Researcher: The surface in question is a β-strand, with neighbouring loops and a helix, on a GCN5 family acetyltransferase from Novimethylophilus kurashikiensis. A nanobody covers it.

Target: MQAEDHASLMELWRASEGVILRESDTPDAMARFLARNLDTSWVALHDNAMVGSIMAGQDGWRGYLYHVAVHPDWRRQGIGTQLVEKAVAAIQSRGIPRIHCLVKHDNADAQAFWLKHGFTRRDDVVDFAL

Starting nanobody: QVQLVETGGGLVQTGGSLRLSCKASGRIDDRYAMGWFRQAPGKERDFVAKIRWGDGYTTYADSVKGRFTISRDNASNMVYLLMNNLKPEDTAVYYCAASELEIVRAGMGGSPTYWGQGTQVTVSS

Co-folded model of the target and the binder:
């Protein structure tokens, strides 16, 4: 992955209200993630400009979807759905049935999107982070 | 595969108008954008205008805003460029272009842009 690609992804993510950006989302961290997860991560391109992304990975037991974003000028054309479908299929082809994502509690639109795609909200666990 | 054929070029005096037409053969759907680029002698190909096929959203280069209008006719697979108030610096070969939005694995490039053969526009003093 080239530095130009990282800058394009960061620009897309900052323009996307539902993307959770952490202080740990550095160029080096993105490069490490993609080096491990190129086979499960997808982008939408138009004239070589990035207009959508999904960063997807798996640890052999569960899959995880991060940074699902579609550029505002390209929304309502099914791009987000296709990105999710590609990532889910790629993870499932590795024999991994459970796939997770995190959504901000006050982001009703993102929650509706995931419910539409067959994800269910979990209320039986609490996330603890170091 | 998309093939593009431009027509409507020619010689015109400063201040005049021309309309370029581009016929696309092949399937054009809502994920395509079509547009125009131009190349003056000894220069690189420059963006002029584009239109998204699905919703008609248009974008123009600053140098042509207010003078040029891009439009489309979905039924006939046609894209038009109406050029008003032409100047000598608009002299160039004008190329029709089309590109499709694609979803690919991270790190891969997309499909190439499809180009027509070009049509000459010459604006005389």
């Amino acid at each position: 992955m080239q530095a130009e690609d990282h800058a394009s992804l960061m620009e897309l993510w900052r323009a996307s209200e539902g993307v959770i950006l952490r202080e740990s989302d550095t160029p080096d961290a993105m490069a490490r993630f993609l080096a491990r997860n190129l086979d499960t991560s997808w982008v939408a391109l138009h004239d070589n400009a990035m207009v959508g992304s999904i960063m997807a990975g798996q640890d052999g037991w569960r899959g995880y979807l991060y940074h699902v974003a579609v550029h505002p000028d390209w929304r309502r054309q099914g791009i987000g759905t296709q990105l999710v479908e590609k990532a889910v299929a790629a993870i499932q082809s590795r024999g991994i049935p459970r796939i997770h994502c995190l959504v901000k509690h006050d982001n009703a639109d993102a929650q509706a999107f995931w419910l539409k795609h067959g994800f269910t909200r979990r209320d039986d666990v609490v996330d603890f982070a170091l | 595969q998309v093939q593009l054929v431009e027509t409507g070029g020619g010689l015109v005096q400063t201040g005049g108008s021309l309309r370029l037409s581009c016929k696309a053969s092949g399937r054009i759907d809502d994920r395509y954008a079509m547009g125009w680029f131009r190349q003056a002698p000894g220069k690189e190909r420059d963006f002029v205008a584009k239109i998204r096929w699905g919703d008609g959203y248009t974008t123009y280069a600053d140098s042509v805003k207010g003078r040029f209008t891009i439009s489309r006719d979905n039924a006939s697979n046609m894209v038009y460029l109406l050029m008003n108030n032409l100047k000598p610096e608009d002299t160039a070969v004008y190329y029709c272009a089309a590109s499709e939005l694609e979803i690919v694995r991270a790190g891969m490039g997309g499909s190439p842009t499809y180009w027509g053969q070009g049509t000459q526009v010459t604006v005389s003093s």

Modeller: The structures and outcomes here are all computed, with no experimental check. Numbering is sequential along each chain, rather than by an antibody scheme. Each step makes a substitution in the parent sequence, the best nanobody so far.

Researcher: In CDR3, Leu101 rests against the target's His46, Val51, Trp74 and Ile79. Would L101Y likely compromise the nanobody's hold?

Modeller: Yes, likely compromising it. The variant has no reliable placement on the target. Tyrosine may be too large and polar for this mostly hydrophobic niche.

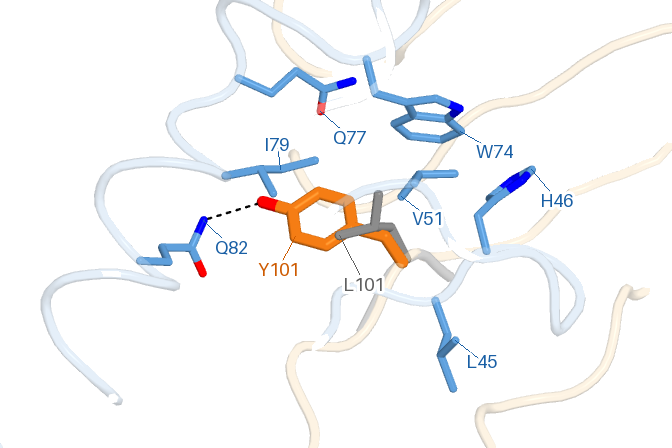
L101Y near the target's His46, Val51, Trp74 and Ile79, with the old side chain gray, the new one orange and target residues blue. In every panel, a dashed line is a polar contact in that particular model; the discussion ignores those that don't recur across predictions.

Researcher: Ile103, also in CDR3, lies against the target's Trp42, Ala44 and Gln82. Is I103T likely to strengthen binding?

Modeller: No, it probably weakens it, and the docking becomes uncertain. Threonine keeps the branching but is smaller and more polar, so it presumably covers this patch less well.

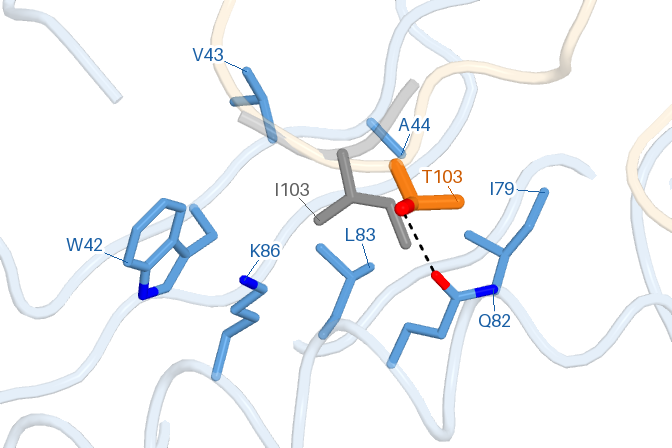
I103T with the target's Trp42, Ala44 and Gln82.

Researcher: CDR2's Arg52 hydrogen-bonds to the backbone of the target's Asp73 and leans on Trp74. Does R52S lose or gain affinity?

Modeller: It is predicted to lose affinity, with no clear binding geometry. Serine is probably too short to reach that target loop.

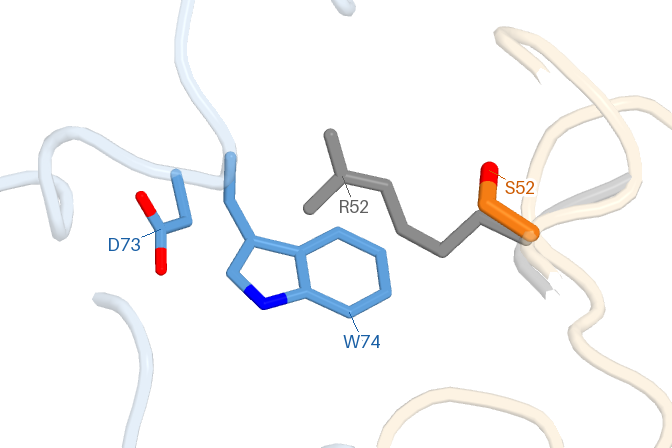
R52S, laid onto the parent's pose, beside the target's Asp73 and Trp74.

Researcher: Ser99 in CDR3 hydrogen-bonds to the target's His46. Would one anticipate S99N binding less well?

Modeller: No, comparable binding is anticipated, so serine stays. Asn99 sits against the target's His46 and Asp47, bonding to His46 through its own backbone and to Asp47's backbone. The nanobody's Arg105 adds a hydrogen bond to the target's Asp39 backbone. Either small polar residue seems to fit.

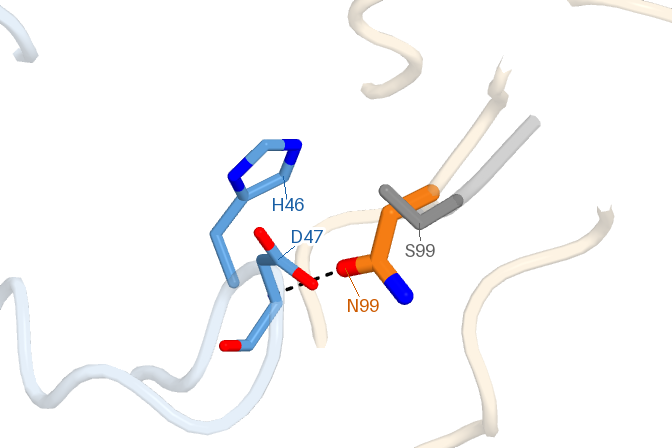
S99N beside the target's His46 and Asp47.

Researcher: Lys50 in CDR2 has no lasting contact with the target. True or false: K50W would favor binding.

Modeller: True, by prediction, and it joins the parent sequence. Trp50 lies against the target's His46 and Asp47, where its broad ring plausibly fills empty space. The nanobody's Asp55 gains a hydrogen bond to the target's Gln77, while Ser99 loses one to His46.

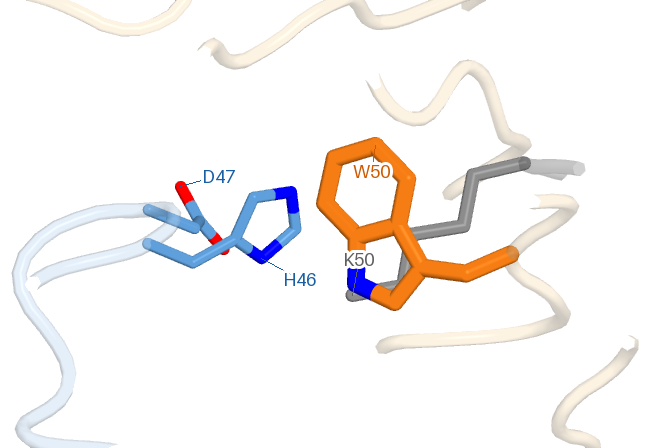
K50W beside the target's His46 and Asp47.

Researcher: CDR3's Ala106 touches the target's Ser41, and their backbones hydrogen-bond. Describe the predicted binding consequence of A106L.

Modeller: Improvement. Leu106 keeps those contacts and reaches the target's Leu9, Leu34, Val43 and Met55, apparently filling a hydrophobic pocket beyond alanine's reach. It is carried forward.

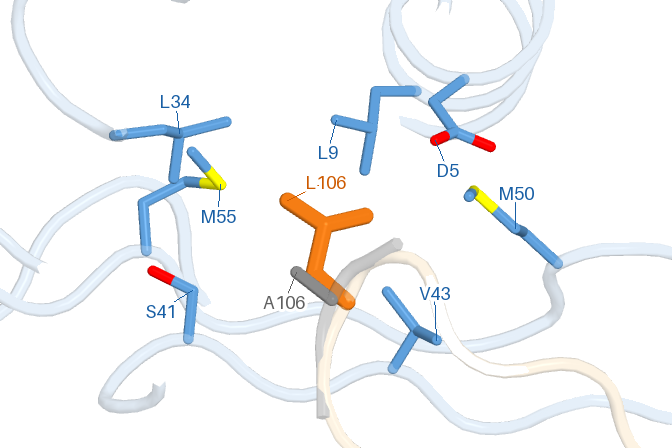
A106L among the target's Leu9, Leu34, Ser41, Val43 and Met55.

Researcher: Val104 in CDR3 pairs its backbone with the target's Val43 and touches Leu45. Would V104R likely compromise the hold?

Modeller: Yes, the hold probably loosens. The backbone bond survives, but the Leu45 contact goes, and the nanobody's Ile103 leaves the target's Trp42. A compact, nonpolar, strand-favoring residue seems better suited here.

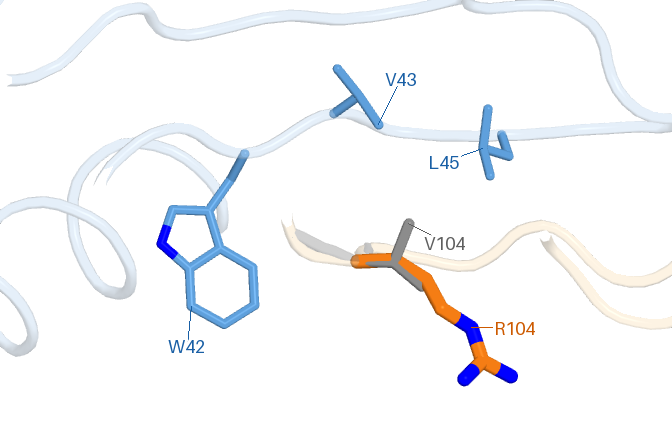
V104R with the target's Trp42, Val43 and Leu45.

Researcher: The nanobody's Ile103 now touches the target's Leu83 as well as Trp42, Ala44 and Gln82. Is I103E likely to strengthen binding?

Modeller: No, it probably weakens it greatly, and no dependable pose emerges. Burying a charge on this largely nonpolar patch is likely costly. As with threonine, polarity seems unwelcome.

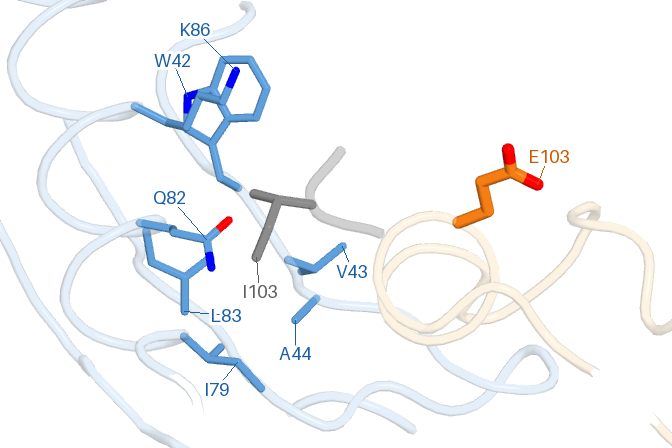
I103E, laid onto the parent's pose, near the target's Trp42, Ala44, Gln82 and Leu83.

Researcher: Glu102 in CDR3 makes a backbone-to-backbone hydrogen bond with the target's Leu45. Does E102I lose or gain affinity?

Modeller: It gains predicted affinity and is kept. Ile102 makes the same bond. Elsewhere, the nanobody's Arg31 gains a hydrogen bond to the target's Gln77 backbone, and Leu101 regains contact with His46 and Val51. Isoleucine favors extended backbones, so it may steady the pairing with the target strand.

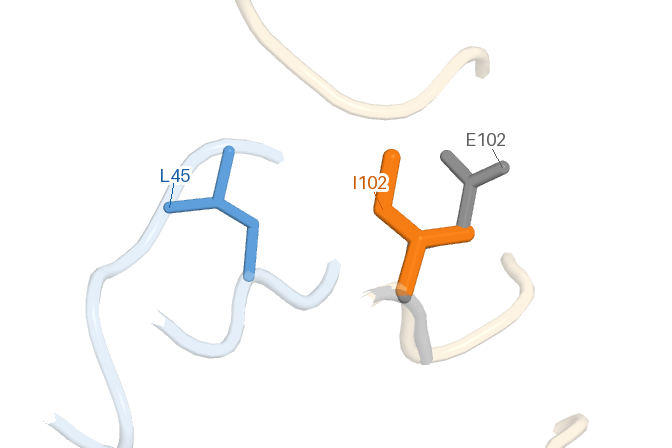
E102I beside the target's Leu45.

Researcher: CDR3's Glu100 only grazes the target's Leu45 and His46. Would one anticipate E100R binding less well?

Modeller: No, one would anticipate better binding, and it enters the parent sequence. Arg100 grazes the same residues, so contacts do not explain the gain. A positive charge might suit the target's nearby Asp47.

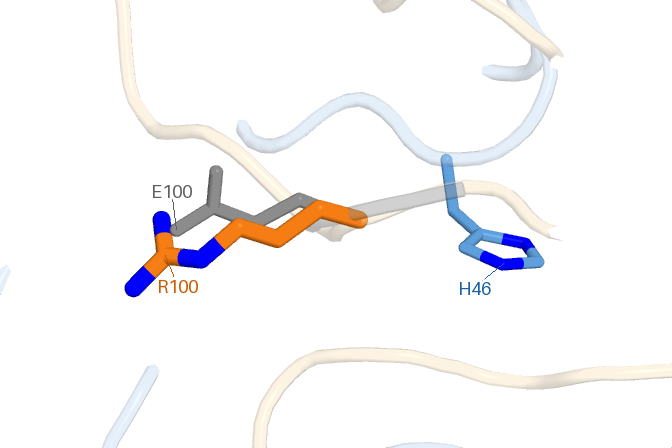
E100R near the target's His46.

Researcher: The nanobody's Trp50 rests on the target's His46 and Asp47. True or false: the reversion W50K would favor binding.

Modeller: False; it is predicted to disfavor binding strongly. Lys50 makes no stable contact. The nanobody's Tyr57 loses its hydrogen bond to the target's Asp73 and Ser111 leaves Leu45, although Ala33 picks up Trp74. The ring may support neighbouring contacts as well as its own.

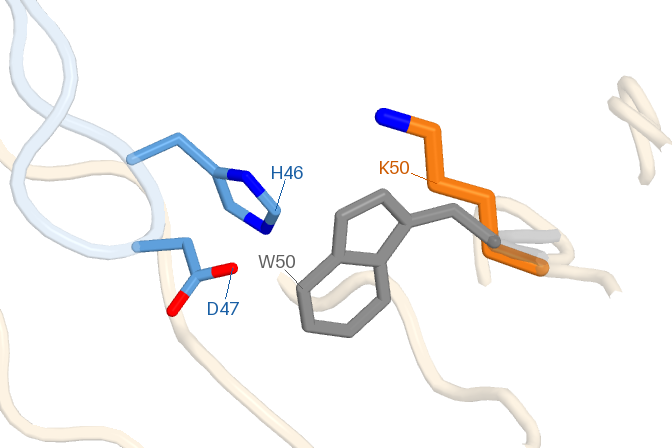
W50K beside the target's His46 and Asp47.

Researcher: The nanobody's Ser99 now nestles against the target's His46 and Asp47, with hydrogen bonds involving backbone atoms. Describe the predicted binding consequence of S99Y.

Modeller: Decline. It is a large one. Tyr99 touches the target's Leu45, His46 and Asp47, but without those bonds. The nanobody's Leu106 also leaves the target's Asp5, and Ser111 loses a bond to Asn48's backbone. A site that accepts asparagine may be too tight for a ring.

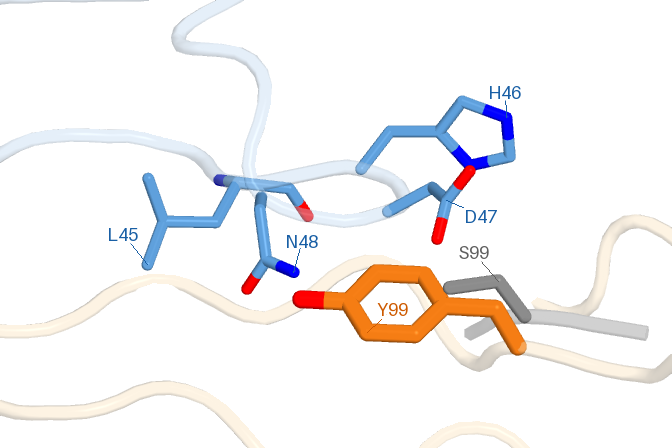
S99Y with the target's Leu45, His46, Asp47 and Asn48.

Researcher: Arg31 in CDR1 hydrogen-bonds to the target's Gln82 and the Gln77 backbone. Would R31I likely compromise the hold?

Modeller: Yes, likely compromising it severely. Ile31 has no persistent contact. The nanobody's Tyr32 settles against the target's His46 and Trp74, and Ser99 gains a bond to His46, but Ala33 and Trp50 lose His46, and Trp50 loses Asp47 too. Arginine's long reach and hydrogen bonds may keep the nanobody properly seated.

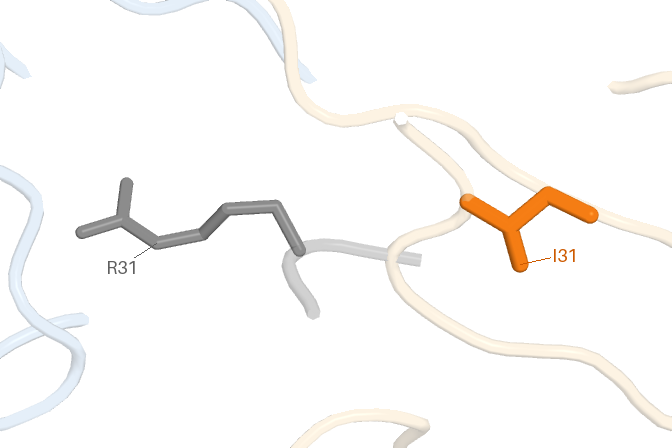
R31I, with the parent laid onto the new pose and no target residue close enough to draw.

Researcher: Take the nanobody's Trp50 again, against the target's His46 and Asp47. Is W50S likely to strengthen binding?

Modeller: No, it probably weakens it greatly. Ser50 does not hold contact, and the nanobody's Ser111 loses the target's Leu45 and its bonds to Asn48. Neither a long charged side chain nor a small polar one seems to replace the ring's surface.

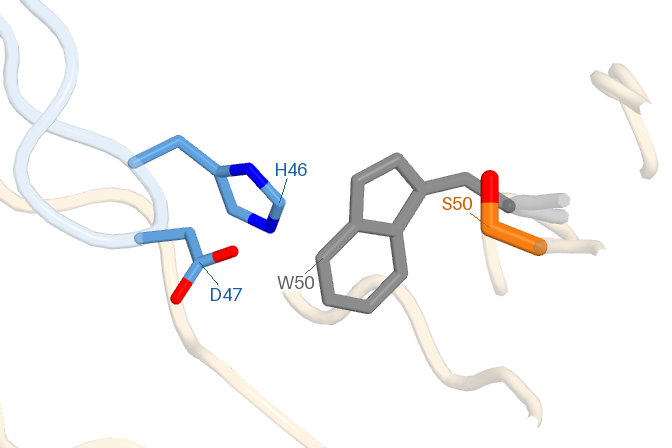
W50S beside the target's His46 and Asp47.

Researcher: Gly107 in CDR3 just brushes the target's Asp5. Does G107S lose or gain affinity?

Modeller: It loses predicted affinity. Ser107 finds no regular partner, and the nanobody's Arg31, Leu101 and Leu106 lose the target's Gln82, His46 and Asp5, respectively. The loop may need glycine's backbone freedom.

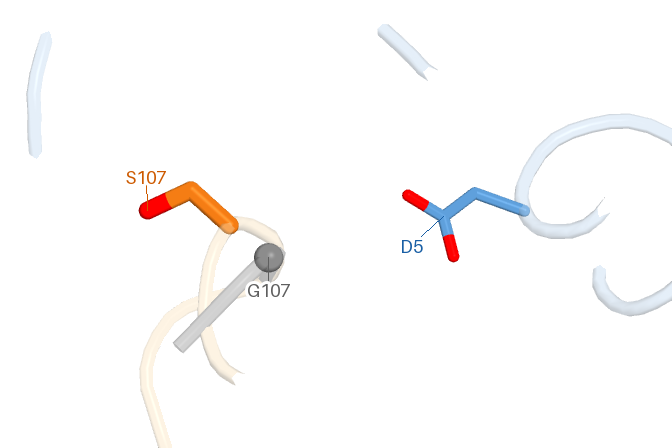
G107S near the target's Asp5.

Researcher: Which design is best overall, and what does this target want?

Modeller: The best carries K50W/E100R/E102I/A106L. It is predicted to bind far better than the start, with a confidently modelled interface.

Final nanobody: QVQLVETGGGLVQTGGSLRLSCKASGRIDDRYAMGWFRQAPGKERDFVAWIRWGDGYTTYADSVKGRFTISRDNASNMVYLLMNNLKPEDTAVYYCAASRLIIVRLGMGGSPTYWGQGTQVTVSS

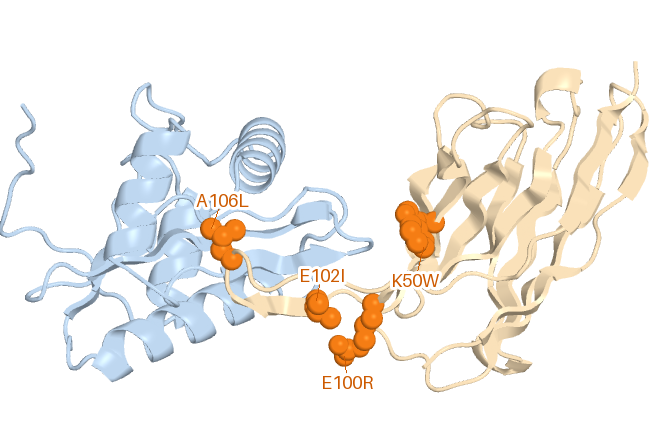
The final complex, with the target pale blue, the nanobody pale orange and side chains that differ from the start as orange spheres.

Modeller: The predictions favor a CDR3 whose backbone, at 102, 104 and 106, pairs with the target's Leu45, Val43 and Ser41. Along that stretch they favor aliphatic side chains: Leu101 by the target's Trp74 and Ile79, strand-forming Ile102 and Val104, Ile103 over Ala44, and Leu106 in the pocket lined by Leu9, Leu34, Val43 and Met55.

Around this core, they favor the nanobody's Trp50 against the target's His46 and Asp47, and long hydrogen-bonding arginines at 31, for Gln77 and Gln82, and at 52, for Asp73 and Trp74. Nanobody position 99 suits a small polar residue, 107 suits glycine, and 100 prefers arginine to glutamate. They disfavor tyrosine at 99 or 101, polar or charged replacements at 103 and 104, and giving up the tryptophan at 50 or the arginines at 31 and 52.